# Mutations of an antibody Fv modelled against HPr

The target is the phosphocarrier protein HPr from Silvimonas.

Target sequence: MHSETFVFTDEAGLHTRPAASLVQLARTLKAEILLQRAGKSAPATNLIKLMGLGIVQGDEVTILAEGEDAADAVRQVRELFGVTHG

Starting Fv, with heavy and light chains each numbered sequentially: VH: QVQLVQSGAEVVKPGASVKVSCKASGYDDDDYVDHWVRQAPGQGLEWIGSIRPHNGNTNYAQKFQGRATLTVDTSISTAYMELSRLRSDDTAVYYCTRRNIDDDDGIIVWGKGTTVTVSS VL: DIVMTQTPLSLSVTPGQPASISCKSSQSLQLGLELTRLSWYLQKPGQSPQSLIYKVSDRESGVPDRFSGSGSGTDFTLKISRVEAEDVGVYYCGQSRMMRLTFGSGTKVEIK

All structures and binding outcomes here are computational estimates, and none has been measured.

## Trial 1

Under heavy Arg52 to Leu and light Met98 to Tyr, predicted binding is impaired. Heavy Arg52, in CDR-H2, lies loosely against target Ala26 and Leu29, while light Met98, in CDR-L3, packs against target Glu66 and Gly67. Leucine removes a charged hydrogen-bond donor and tyrosine adds a rigid ring. The variant cannot be placed reliably on the target, so the cause is unresolved, and the starting design remains the running best.

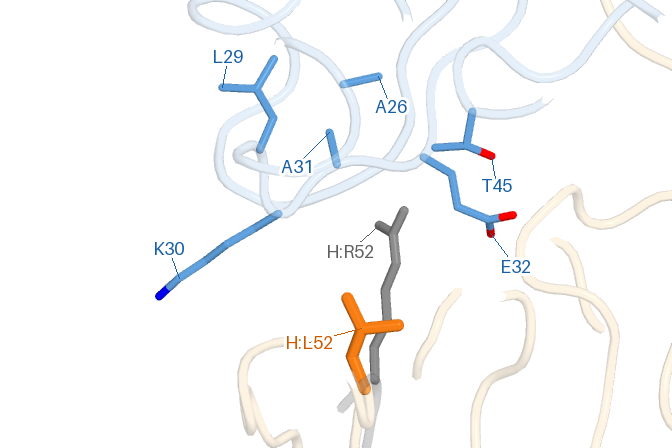
Heavy Arg52 to Leu is overlaid on the earlier pose near target Ala26, Leu29 and Lys30, with the old side chain gray, the new one orange and target residues blue. Each close-up shows one of several predicted models, with close polar atoms joined by dashes; the discussion ignores those that don't recur across predictions.

## Trial 2

With light Leu31 to Tyr and light Leu35 to Asp in place, predicted binding falls. These CDR-L1 leucines face hydrophobic strand residues, the first resting on target Leu64 and the second grazing target Leu34. A larger ring or a charge may suit this patch poorly, although no dependable pose emerges to show it. Neither mutation is kept.

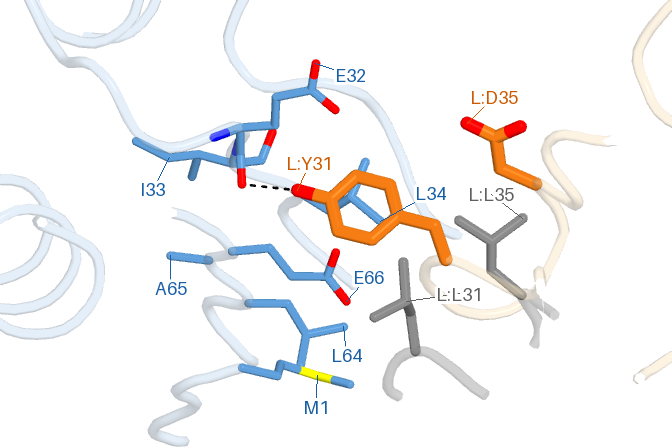
Light Leu31 to Tyr and Leu35 to Asp are shown with target Leu34, Leu64 and Glu66.

## Trial 3

Heavy Asp30 to Asn with heavy Asn57 to Lys: computed binding deteriorates versus the running best. Heavy Asp30, in CDR-H1, only brushes target Arg27, whereas heavy Asn57, in CDR-H2, packs against target Lys30 and hydrogen-bonds to its backbone. Both mutations make the binder more positive near basic target residues, which may be unfavorable, but the new contacts are uncertain. The pair is dropped.

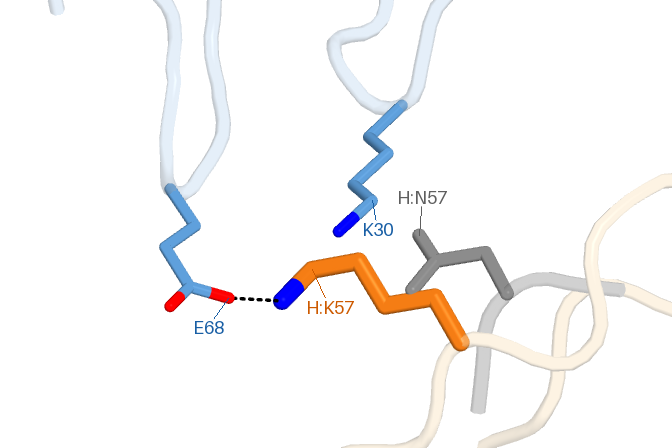
Heavy Asn57 to Lys is shown with target Lys30 and Glu68.

## Trial 4

Were the binder to take on heavy Asn57 to Leu and heavy Ile101 to Val, the expected result would be a loss of binding. A leucine side chain cannot hydrogen-bond to the backbone of target Lys30, and valine shortens the CDR-H3 residue resting on target Glu32. The variant has no trustworthy pose, the two effects cannot be separated, and neither mutation is retained.

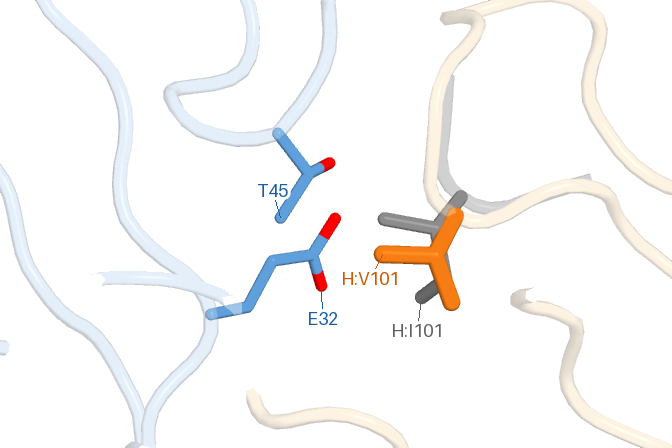
Heavy Ile101 to Val is shown with target Glu32 and Thr45.

## Trial 5

In the variant with light Gly32 to Glu and light Leu35 to Ile, modelled binding is weaker than in the running best. Light Gly32 sits near target Gln36 and Leu64, where a long charged side chain may fit badly, and isoleucine alters the branching beside target Leu34. With no reliable placement of the variant, these remain possibilities. The starting design stays.

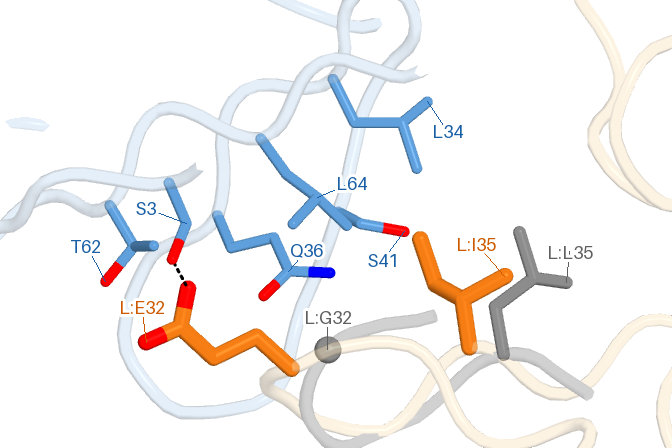
Light Gly32 to Glu and Leu35 to Ile are shown with target Leu34, Gln36 and Leu64.

## Trial 6

Under light Leu31 to Ile and light Leu33 to Glu, predicted binding is improved. Packing at light position 31 moves from target Leu64 to Glu66. Where light Leu33 merely grazed target Gln36, the glutamate hydrogen-bonds to it through its own backbone, packs against target Gln36 and Gly39, and bonds to the Gly39 backbone. Neighboring light Glu34 also gains hydrogen bonds to target Ser41.

A polar residue plausibly helps CDR-L1 settle against this polar stretch of strand and loop, though neither mutation is tested alone. Both enter the running best.

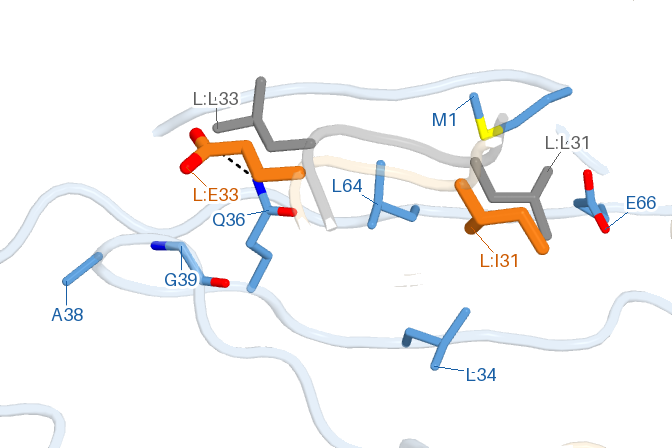
Light Leu31 to Ile and Leu33 to Glu are shown with target Gln36, Gly39, Leu64 and Glu66.

## Trial 7

With heavy Asp30 to Gly and light Glu34 to Asp in place, computed binding rises. Heavy position 30 has no stable target contact before or after. Light Asp34 keeps the packing against target Lys40 and the hydrogen bonds to the backbone and side chain of Ser41, and adds packing against Gly39 and Ser41. Elsewhere, heavy His54 meets target Arg27, while light Glu33 loses its bond to target Gly39.

The shorter acid may draw the loop closer while preserving its hydrogen-bond acceptors, but an indirect effect of the glycine is also possible. Both mutations are carried forward.

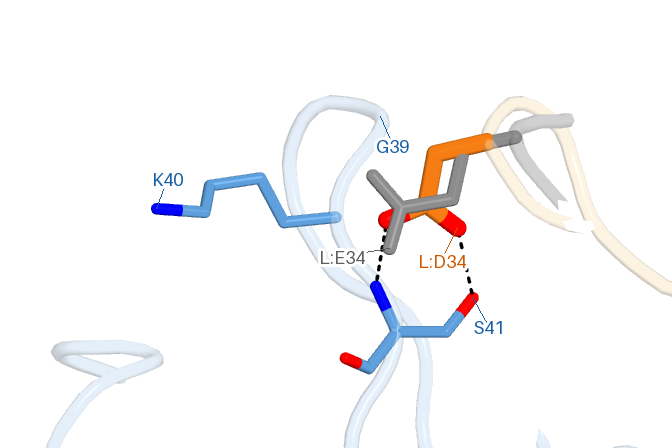
Light Glu34 to Asp is shown with target Gly39, Lys40 and Ser41.

## Trial 8

Heavy Arg52 to Asn with light Asp34 to Asn: predicted binding deteriorates sharply. In the running best, heavy Arg52 hydrogen-bonds to the backbones of target Ala26 and Leu29, whereas the shorter asparagine makes no lasting contact. Light Asn34 gives up target Lys40 and Ser41 for a bond to the Gly39 backbone. Heavy His54 and Asp102 also lose their hold on target Arg27, and the bond to target Thr45 passes from heavy Asp102 to heavy Asp31.

Arginine's reach and aspartate's paired acceptor oxygens may both matter, since contacts unravel on both chains. The mutations are discarded.

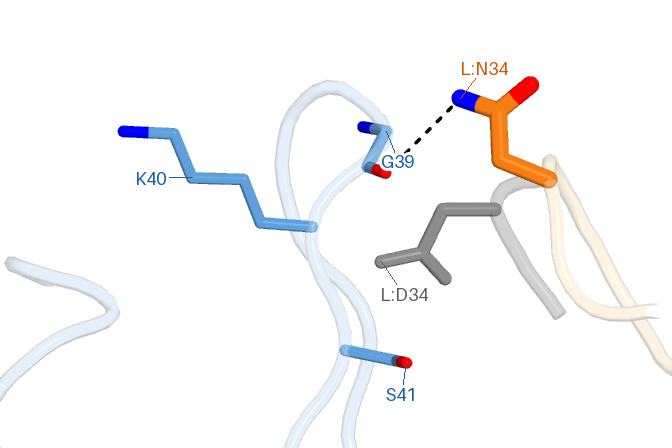
Light Asp34 to Asn is shown with target Gly39, Lys40 and Ser41.

## Trial 9

Were the binder to adopt heavy Asp102 to Ala and light Asp34 to Phe, the predicted result would be a large loss of binding. In CDR-H3, alanine keeps the backbone-mediated bond to target Asn46 but forfeits the salt bridge to Arg27 and the hydrogen bond to Thr45. Light Phe34 lies against target Gln36 and Gly39 without bonding to Ser41, and light Glu33 loses its packing there. Nonpolar contact appears to be a poor exchange for these carboxylate interactions, and the running best is unchanged.

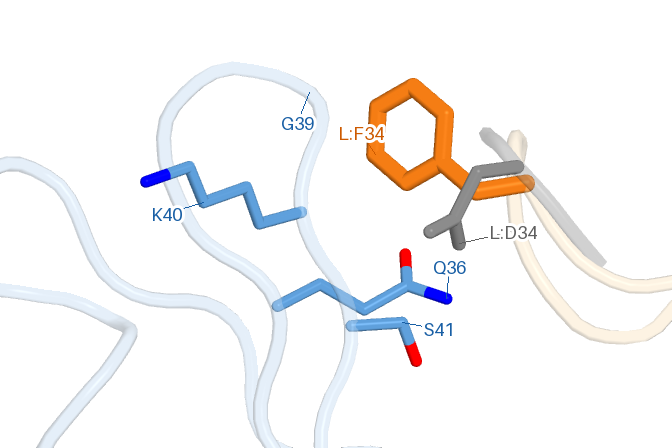
Light Asp34 to Phe is shown with target Gln36, Gly39, Lys40 and Ser41.

## Trial 10

In the variant with light Gly32 to Tyr and light Asp34 to Ile, modelled binding is far weaker than in the running best. The tyrosine gains packing against target Leu64, and the isoleucine rests on target Gln36 and Ser41. However, the hydrogen bonds to Ser41 vanish, as does the bond from the light Glu33 backbone to target Gln36.

Asparagine, phenylalanine and isoleucine at light position 34 all lose the Ser41 bonds, suggesting that an acid matters here, although each comes with a second mutation. Neither change is kept.

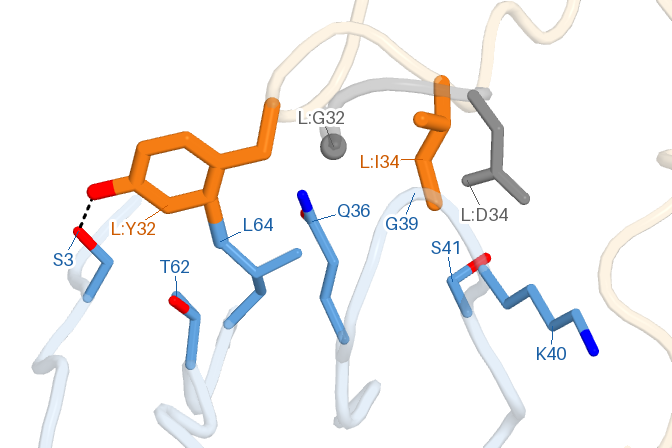
Light Asp34 to Ile and Gly32 to Tyr are shown with target Gln36, Ser41 and Leu64.

## Trial 11

Under light Gly32 to Ala and light Met98 to Gln, computed binding is improved. Alanine, like glycine, only skims target Gln36, Ser41 and Leu64. Glutamine loses methionine's packing against target Glu66 and Gly67 and its backbone bond to Glu66. Light Ile31 shifts from target Glu66 to Leu34, while light Asp34 and Arg97 shed some packing.

These contacts do not readily explain the gain. Alanine may stiffen the loop, or glutamine may better suit an exposed position. Both mutations join the running best.

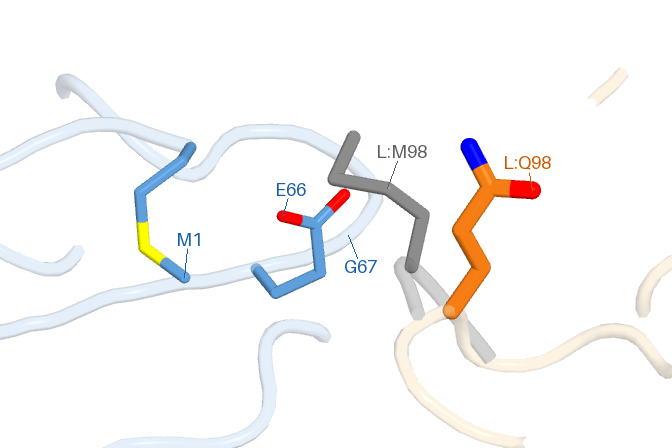
Light Met98 to Gln is shown with target Met1, Glu66 and Gly67.

## Trial 12

With heavy His54 to Ser and heavy Ile101 to Leu in place, predicted binding stays about level. Serine trades packing against target Arg27 for a hydrogen bond to its backbone. Leucine still rests on target Glu32 and adds a bond from its own backbone to target Thr45. Extra hydrogen bonds need not bring a net gain, perhaps because they replace bonds to water. The pair is not adopted.

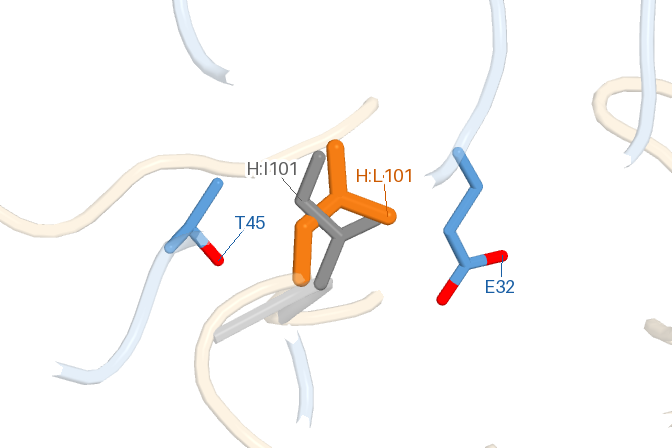
Heavy Ile101 to Leu is shown with target Glu32 and Thr45.

## Trial 13

Heavy Asp103 to Thr with light Gln30 to Arg: modelled binding holds roughly steady. Heavy Asp103 forms a salt bridge with target Lys49 in the starting design, but now only brushes Pro43 and Lys49, as does threonine. Light Arg30 just reaches target Met1, where glutamine had no stable contact. Both positions seem peripheral, although hydrogen bonds from heavy Arg52 to target Ala26 and from light Glu33 to target Gln36 are lost. The running best stands.

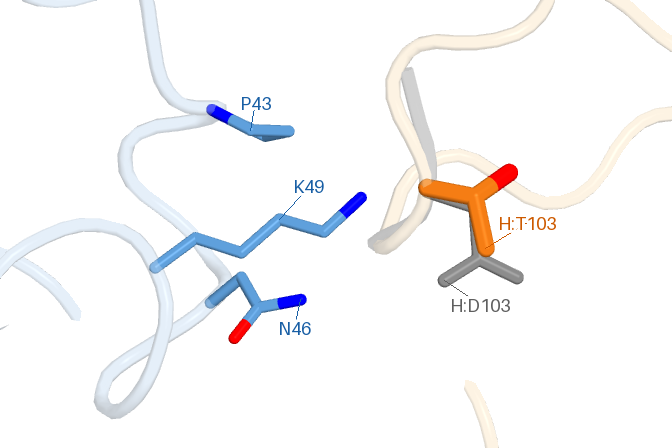
Heavy Asp103 to Thr is shown with target Pro43, Asn46 and Lys49.

## Trial 14

Were the binder to take on heavy Asn55 to Asp and heavy Asp103 to Phe, binding would be expected to decline. Heavy Asn55 hydrogen-bonds to the backbone of target Leu29, and aspartate loses this contact, probably because it lacks the amide donor. Phenylalanine makes only glancing contact with target Pro43, Asn46 and Lys49. The heavy Arg52 bond to target Ala26 and the heavy Asp102 salt bridge to target Arg27 also disappear. Either mutation could contribute, and both are dropped.

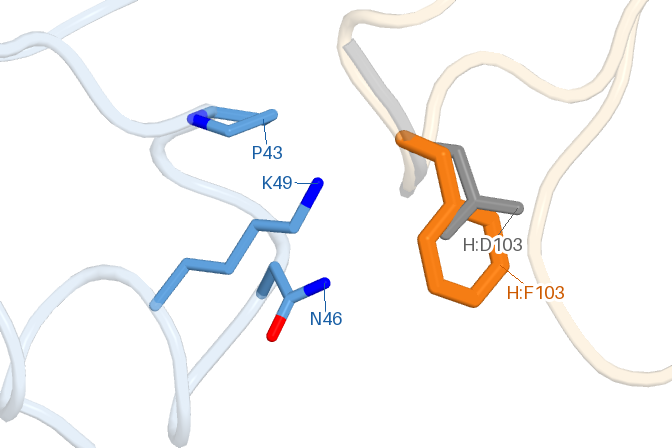
Heavy Asp103 to Phe is shown with target Pro43, Asn46 and Lys49.

## Trial 15

In the variant with heavy Asp28 to Thr and light Gln30 to Arg, predicted binding is about as strong as in the running best. Neither residue at heavy position 28, in CDR-H1, engages the target consistently, and light Arg30 again only grazes target Met1. This fits two positions outside the core of the interface. Neither mutation is carried forward.

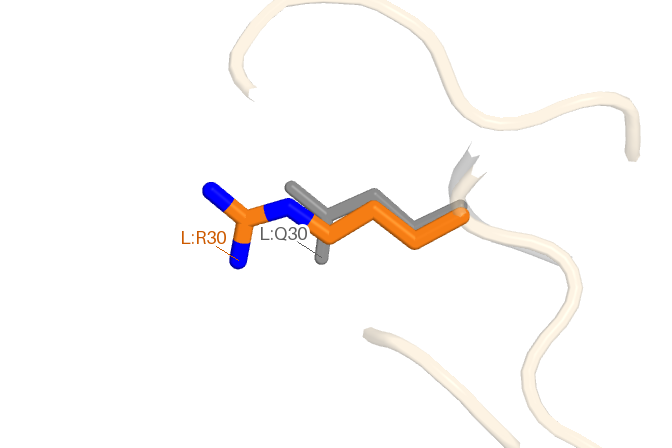
Light Gln30 to Arg is shown with no target residue near enough to draw.

## Trial 16

Under heavy Asn57 to Leu and heavy Asp104 to Glu, computed binding is essentially preserved. Leucine packs against target Lys30 as asparagine does, and the heavy Thr58 backbone gains a hydrogen bond to that lysine. Glutamate retains the packing against target Pro43 and the salt bridge to Lys49, suggesting that either acid serves.

Heavy Asn57 no longer makes the hydrogen bond it had at the start, which may explain the contrast with trial 4, though the accompanying mutation also differs. The running best is retained.

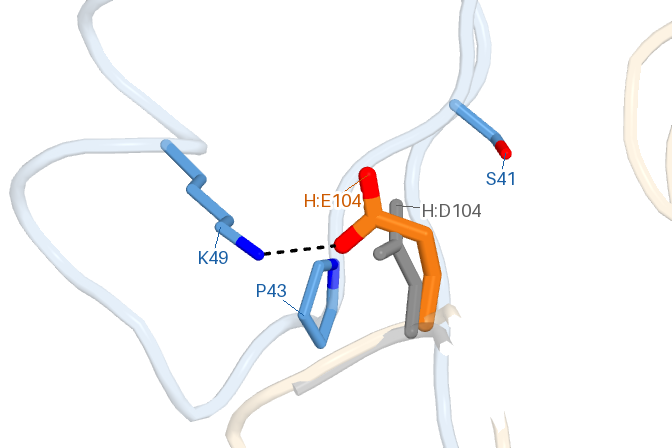
Heavy Asp104 to Glu is shown with target Ser41, Pro43 and Lys49.

## Final design and target preferences

The best design overall comes from trial 11, with a confidently modelled interface and far better predicted binding than the start. It carries heavy Asp30 to Gly and, in the light chain, Leu31 to Ile, Gly32 to Ala, Leu33 to Glu, Glu34 to Asp and Met98 to Gln.

Final Fv: VH: QVQLVQSGAEVVKPGASVKVSCKASGYDDGDYVDHWVRQAPGQGLEWIGSIRPHNGNTNYAQKFQGRATLTVDTSISTAYMELSRLRSDDTAVYYCTRRNIDDDDGIIVWGKGTTVTVSS VL: DIVMTQTPLSLSVTPGQPASISCKSSQSLQIAEDLTRLSWYLQKPGQSPQSLIYKVSDRESGVPDRFSGSGSGTDFTLKISRVEAEDVGVYYCGQSRQMRLTFGSGTKVEIK

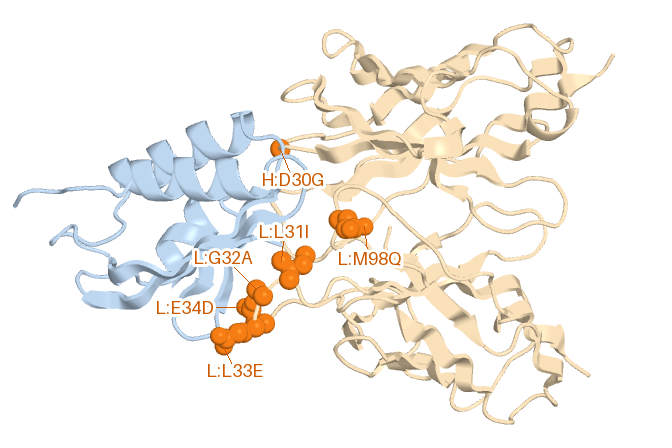
The final complex is shown with the target pale blue, the binder pale orange and side chains that differ from the start as orange spheres.

Because the mutations come in pairs, preferences at single positions are inferences. In the light chain, the predictions favor an aliphatic residue at position 31 against target Met1 and Leu34, a small residue at 32, and glutamate at 33 beside target Gln36 and Gly39. The most consistent preference is for an acid at light position 34, preferably aspartate, bonded to target Ser41. Light Arg37, light Arg97 and heavy Arg99, none of them varied, supply positive charge opposite target Glu32 and Glu66.

In the heavy chain, the predictions favor the donors Arg52 and Asn55 facing the target backbone at Ala26 and Leu29, and isoleucine or leucine at position 101 against target Glu32. They also favor heavy Asp102 for target Arg27 and Thr45, and either acid at heavy position 104 for target Lys49. They argue against removing these donors and acids, adding positive charge near target Lys30, or placing aromatic rings at light positions 31, 32 and 34.